# Fitting a helical minibinder to a DUF6883 protein

A phenylalanine stands out on the last strand of the target, a DUF6883 domain-containing protein from Phenylobacterium sp. Arginines line the neighboring strands, and nearby helices carry lysines. All structures and binding outcomes here come from computation, not measurement.

Target sequence: MRLPKGELAIVDDRKVIDYLLSSTHPIGRHKAQVFKSALGLTAEGAFFFKDELRRAAIEGEAEITGQDAYGVRFRIDFQLTLNSKTAVIRSAWLSPATDQPPVFLTAFVV

Starting minibinder, 74 residues: SKQFRKDVRKFIKAYRKHAREEARRSGDPNALPYYRSEYKQEAIEFLQAIAPKEFAKEIKDMVEEAFAQKDEDQ

Folding the sequences together gives this model.
């Protein structure tokens, strides 16, 4: 299925820059290391990665992974090609119970 | 192996700490259960993705047990 209101999806720059692509974050640096080795993707590519996440939110095949008081959680797996390398990215999104636009939660290379 | 479980416990502690920090930065006193739920699920999925398949159940059990404990930072 498609992510509800995916065209309005919110991707917090801090989550991308200061966590997922950060070489110094206590947890995120381990994800950042895999983004770098698999794709050459680093914080310098944050704009590109954010655009690809937003594109996945619009066009990607979404699967429900859970539901709670905050809303419905979705998983979107998509292919990303950068620096002549290709990887599958697993992304997680929240569609809020308040019928607000979905919010980007996290991503990592699978 | 014993080192694998040690590394998994380290990651779980870091995920719990990160959930508390995000909840605090949100300014919402009710946000912690939300962030704990989010980082619990992220920990399961990430650790299962990087570990050998035979450890998938053990990882899930370890993460769920750790996140079931109350988060006391005194």
């Amino acid at each position: 299925m498609r992510l509800p209101k995916g065209e309005l999806a919110i991707v917090d720059d801090r989550k991308v820059i200061d966590y997922l692509l950060s070489s110094t974050h206590p947890i995120g640096r381990h994800k950042a290391q895999v983004f770098k080795s698999a794709l050459g993707l680093t914080a310098e590519g944050a704009f590109f990665f954010k655009d690809e996440l937003r594109r996945a939110a619009i066009e990607g095949e979404a699967e429900i992974t859970g539901q709670d008081a905050y809303g419905v959680r979705f998983r979107i797996d998509f292919q990303l090609t950068l620096n002549s390398k290709t990887a599958v990215i697993r992304s997680a999104w929240l569609s809020p119970a308040t019928d607000q636009p979905p919010v980007f939660l996290t991503a990592f290379v699978v | 192996s014993k080192q694998f479980r040690k590394d998994v416990r380290k990651f779980i502690k870091a995920y719990r700490k990160h959930a508390r920090e995000e909840a605090r930065r949100s300014g919402d006193p009710n946000a912690l259960p939300y962030y704990r739920s989010e980082y619990k699920q992220e920990a399961i999925e990430f650790l299962q993705a990087i570990a050998p398949k035979e450890f998938a159940k053990e990882i899930k059990d370890m993460v769920e047990e750790a996140f079931a404990q109350k988060d006391e930072d005194q």

Each substitution is in the binder and is made on the best design so far, which stays the same unless a trial improves on it.

## Helix 1 and the start of helix 2

Trial 1. What does Y15F do in helix 1, when the starting design has no reliable placement from which to read contacts?

Result: Predicted binding is reduced. The ring loses its hydroxyl, but the placement remains too uncertain to explain the cost.

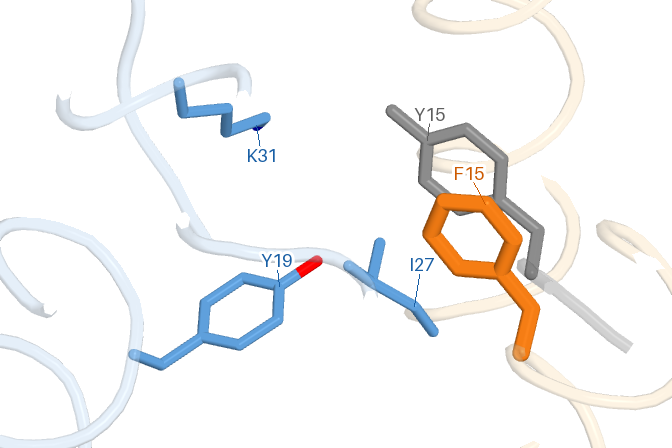
Y15F, with the old side chain gray, the new one orange, and target Y19, I27 and K31 blue. Each close-up shows one of several predicted models, with close polar atoms joined by dashes; some don't hold up in repeat predictions, and the text doesn't count them.

Trial 2. What if H18Y and E22Y put tyrosines at two helix 1 positions with no established partners?

Result: The pair reduces predicted binding, and no dependable contacts emerge to show why.

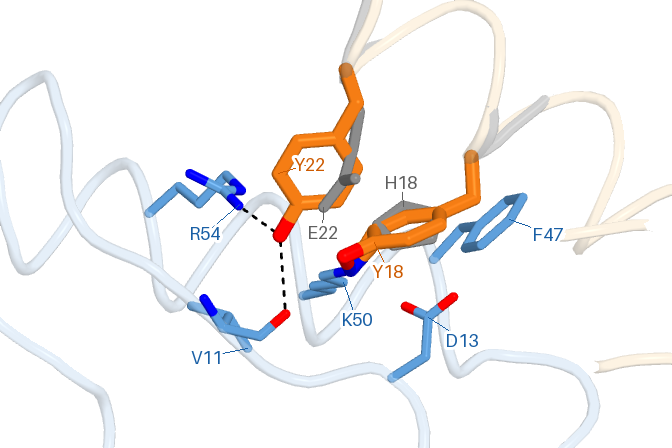
H18Y and E22Y with target D13, F47 and K50, the old binder overlaid on the new pose.

Trial 3. How do Y15V and Y34F fare, replacing a tyrosine of unknown contacts in each of helices 1 and 2?

Result: Predicted binding is reduced, with the docking still unresolved.

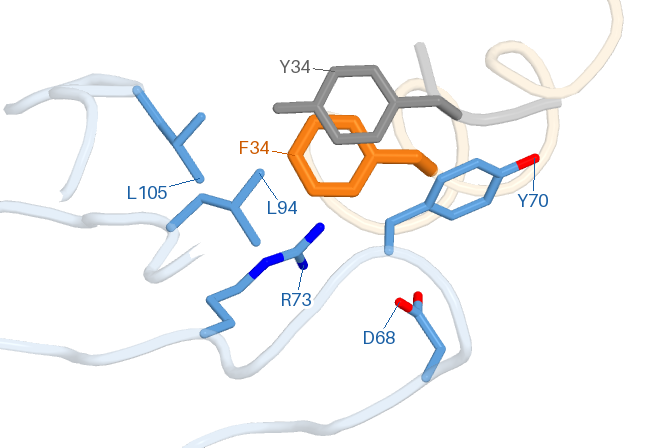
Y34F with target Y70, R73 and L94.

Trial 4. What happens when A14Y puts a large ring in place of an alanine with no assigned partner?

Result: This reduces predicted binding, for reasons the uncertain structure cannot supply.

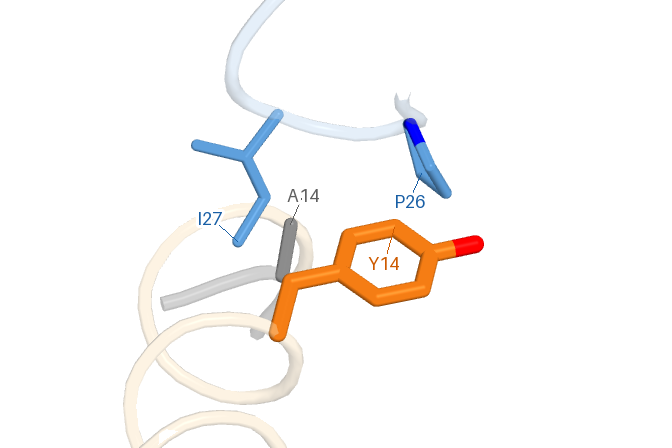
A14Y with target P26 and I27.

Trial 5. What does Y34F do alone, with the tyrosine's contacts still undefined?

Result: Predicted binding is essentially unchanged, and the substitution is not kept. The model does now place binder F34 against target Y70 and L94, with a backbone hydrogen bond to Y70.

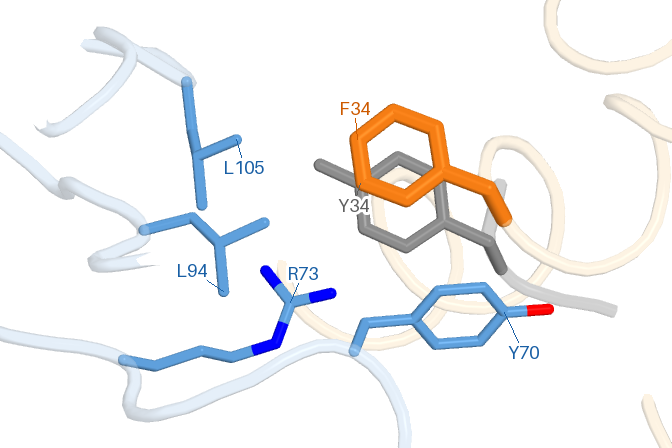
Y34F with target Y70, L94 and L105.

## The face of helix 2

Trial 6. What if Y39N swaps another tyrosine of uncertain contacts for a small amide?

Result: Predicted binding is about the same, and the binder's position remains unsettled.

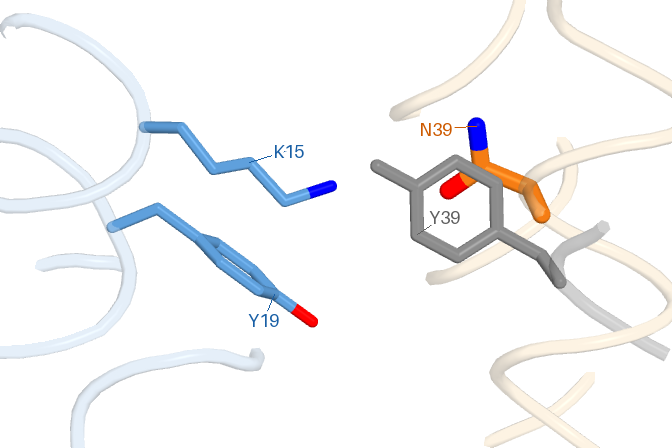
Y39N with target K15 and Y19.

Trial 7. How does F46W fare, enlarging a ring that has no defined partner?

Result: Predicted binding is improved, and F46W is carried forward. Binder W46 rests against target H30, K31 and F108, the phenylalanine on the last strand. The broader indole probably anchors the binder by spanning helix and strand.

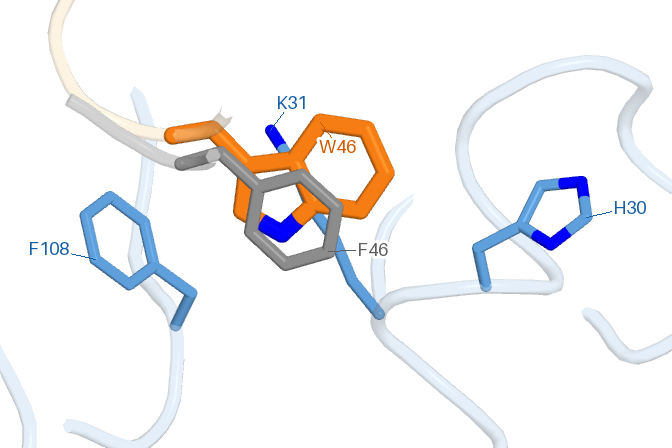
F46W with target H30, K31 and F108.

Trial 8. Binder F11 touches target H30, and binder Y39 hydrogen bonds to target K15. What do F11Q and Y39Q do?

Result: They reduce predicted binding, and the placement becomes unreliable again. One or both rings probably help seat the binder.

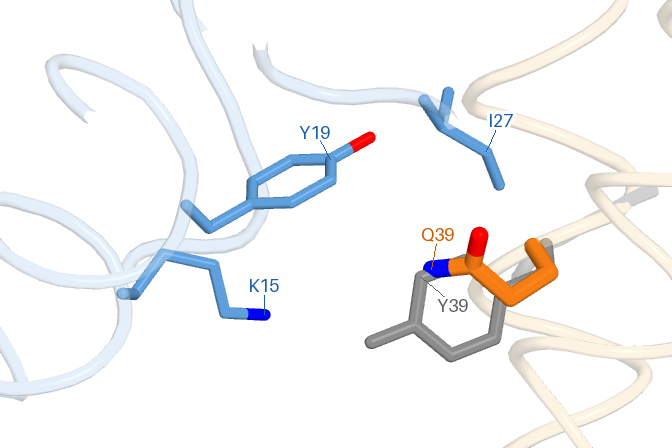
Y39Q with target K15, Y19 and I27.

Trial 9. Binder E38 and E45 both form salt bridges with target R73, and touch target L105 and F108 respectively. What follows from E38N and E45I?

Result: Predicted binding is greatly improved, and both are kept. Binder N38 hydrogen bonds to target R73 and still touches L105, while binder I45 lies against target R75, R90 and F108. Binder S37 gains a hydrogen bond to target R73. Binder E42 gains a salt bridge to target K15 and contact with L105, giving up packing against Y19 and a hydrogen bond to T106.

Isoleucine plausibly suits the phenyl ring and the arginines' hydrocarbon stems, while neutral polar groups satisfy target R73. The two substitutions' contributions cannot be separated.

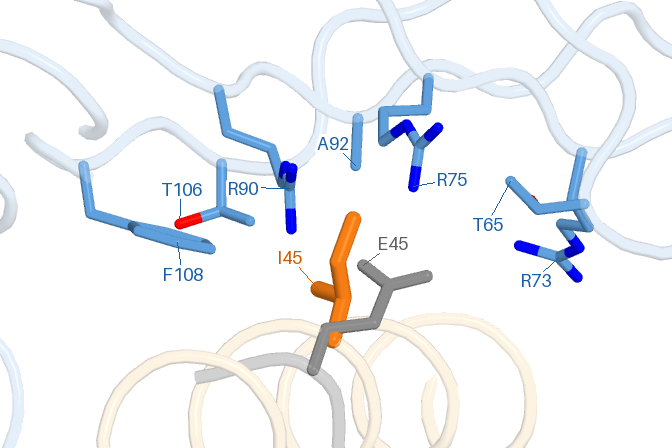
E45I with target R73, R75, R90 and F108.

Trial 10. With binder H18 against target H25, and binder I45 against target R75, R90 and F108, what do H18M and I45W do?

Result: Predicted binding is reduced. Binder M18 additionally reaches target Y19 and I27, and binder W45 adds target T65 and A92. These gains do not explain the decline, though altered contacts at binder E42 suggest the bulk shifts the fit.

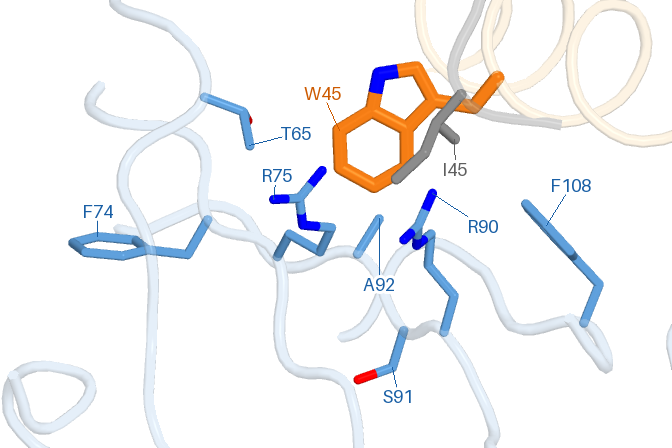
I45W with target T65, R75, R90, A92 and F108.

## The rim of the interface

Trial 11. Binder Y34 lies against target Y70 and L94, with a backbone hydrogen bond to Y70. What does Y34S do?

Result: It reduces predicted binding. Serine still touches target Y70 but loses the hydrogen bond and the L94 contact, while binder S37 gains a hydrogen bond to target D68. Since phenylalanine is tolerated in the starting design, the ring probably matters more than its hydroxyl.

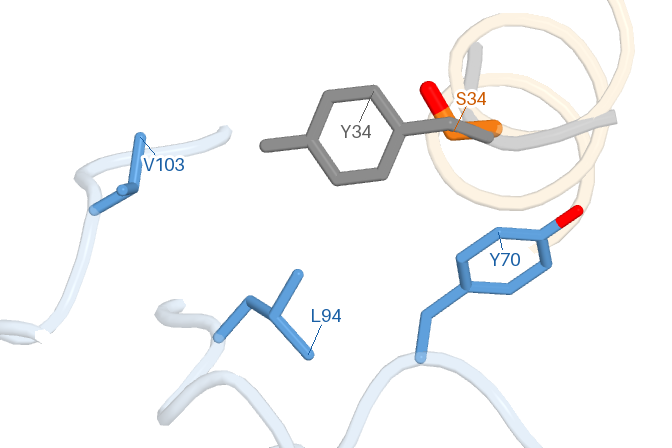
Y34S with target Y70, L94 and V103.

Trial 12. What if H18T shortens the side chain resting on target H25?

Result: Predicted binding is effectively unchanged, so histidine stays. Threonine only grazes target H25 and I27, suggesting this position contributes little.

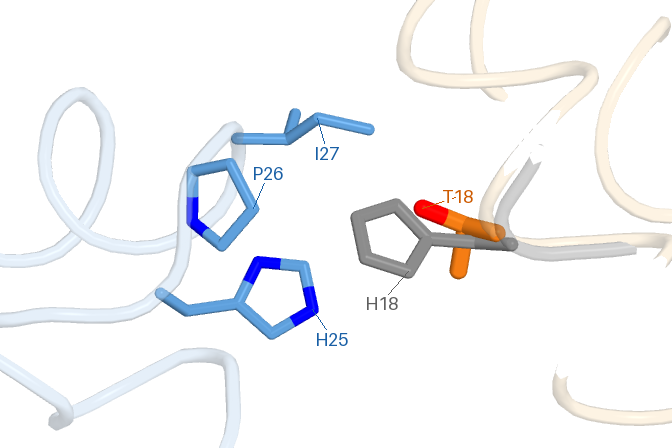
H18T with target H25, P26 and I27.

Trial 13. How does F11W fare, enlarging the ring that touches target H30?

Result: Predicted binding is reduced. Tryptophan keeps that contact and adds target I27, but binder E42 loses touch with target L105. The larger ring may nudge the binder out of position.

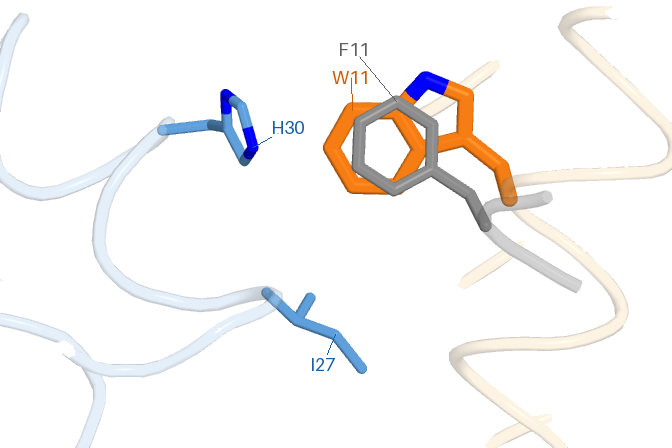
F11W with target I27 and H30.

Trial 14. Binder A49 sits against target F108. What does A49R do?

Result: Predicted binding is sharply reduced. Arginine keeps that contact and hydrogen bonds to the backbone of target V109. Among other shifts, binder Y15 loses its hydrogen bond to target K31, and binder N38 and E42 leave target L105. A positive charge near target R90 may unsettle the interface.

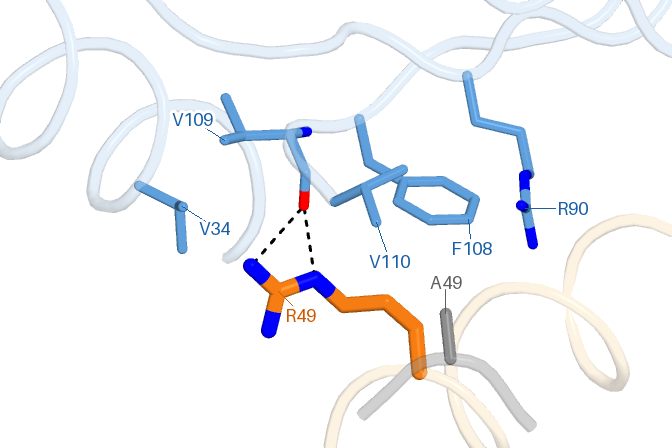
A49R with target R90, F108 and V109.

## The polar center and its flanks

Trial 15. Binder E42 forms a salt bridge with target K15, hydrogen bonds to Y19, and touches L105 and T106. What does E42D do?

Result: It improves predicted binding and joins the best design so far. Aspartate pairs with target K31 instead and hydrogen bonds to both Y19 and T106. Binder Q41 also gains contact with target A92 and L105 and a hydrogen bond to the W93 backbone. The shorter acid probably fits this polar pocket more closely.

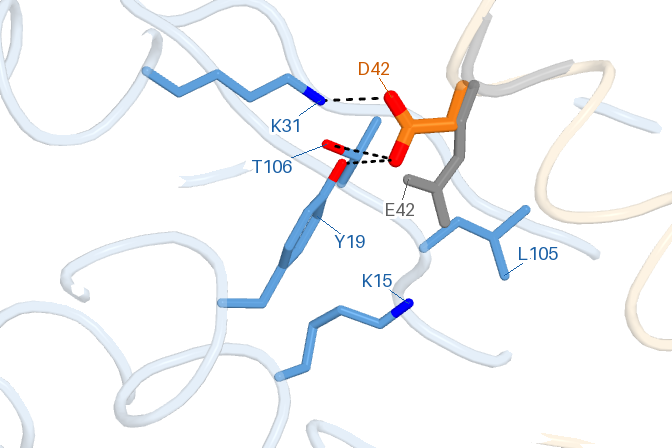
E42D with target K15, Y19, K31 and T106.

Trial 16. Binder P33 just brushes target Y70, while binder A49 meets target F108. What do P33R and A49Y do?

Result: Together they reduce predicted binding. The arginine remains marginal, the tyrosine adds target V110, and binder Q41 loses its new contacts. Either the added charge or the rigid ring could be responsible.

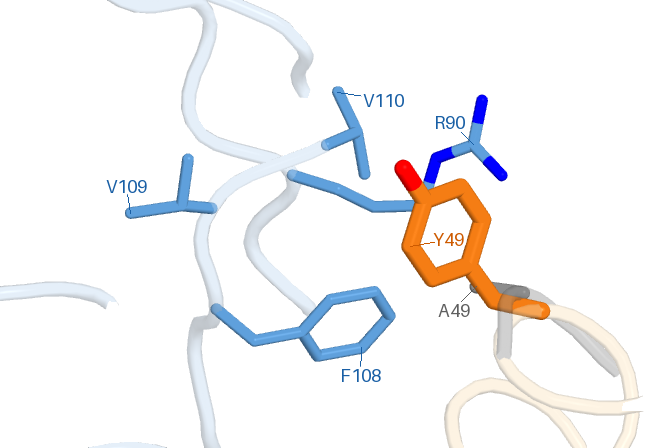
A49Y with target R90, F108 and V110.

Trial 17. What if A49M replaces the alanine against target F108 with a flexible, neutral chain?

Result: Predicted binding is about unchanged, and alanine stays. Methionine keeps the contact, so length alone seems not to explain arginine's cost here. Binder Q41 again loses its new contacts, suggesting they are not decisive.

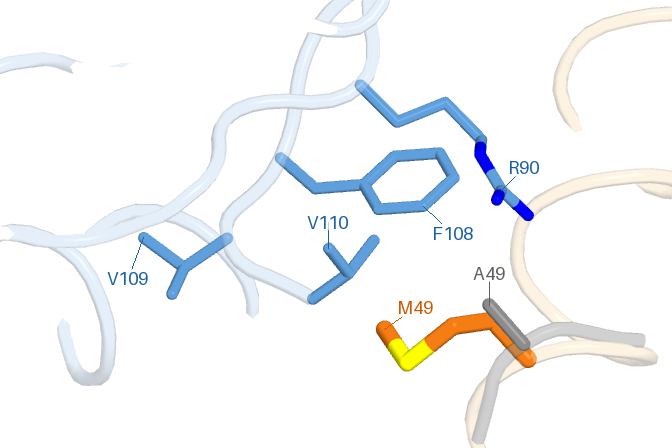
A49M with target R90, F108 and V110.

Trial 18. Binder Y15 leans on target I27 and hydrogen bonds to target K31. What does Y15I do?

Result: Predicted binding is reduced. Isoleucine still touches target I27, as binder F11 now does, but the hydrogen bond disappears along with binder Q41's recent contacts. Together with the decline for Y15F, this suggests the hydroxyl matters.

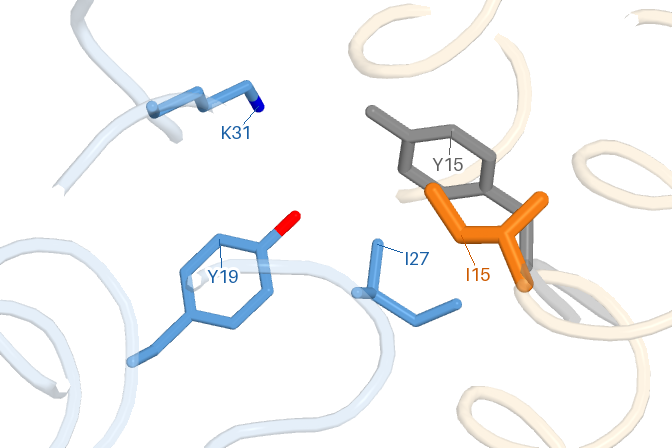
Y15I with target Y19, I27 and K31.

## The whole interface

The best design overall carries E38N, E42D, E45I and F46W. Its predicted binding is greatly improved over the start, and its interface is modelled with confidence.

Final sequence: SKQFRKDVRKFIKAYRKHAREEARRSGDPNALPYYRSNYKQDAIIWLQAIAPKEFAKEIKDMVEEAFAQKDEDQ

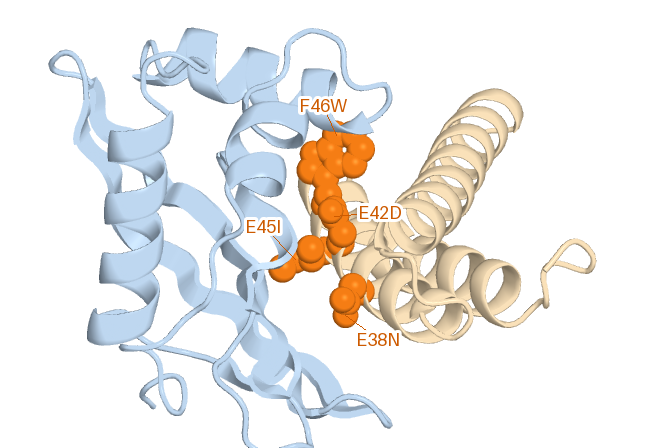
The final complex, target pale blue and binder pale orange, with side chains that differ from the start as orange spheres.

What does this target want from a binder? The predictions favor an interface carried mainly by helix 2, with tryptophan at 46 against target H30, K31 and F108, and aspartate at 42 among target Y19, K31 and T106. They also favor a neutral amide at 38 with isoleucine at 45, tested only as a pair, and an aromatic ring at 34 against target Y70 and L94. Tyrosine at 39 appears worth keeping, though its role is less certain.

On helix 1, the predictions favor phenylalanine at 11 and a hydrogen-bonding tyrosine at 15, while 18 tolerates threonine. Back on helix 2, position 49 accepts alanine or methionine, but arginine there is strongly disfavored. Extra bulk deserves caution: tryptophan at 11, or at 45 alongside methionine at 18, touches more of the target yet reduces predicted binding.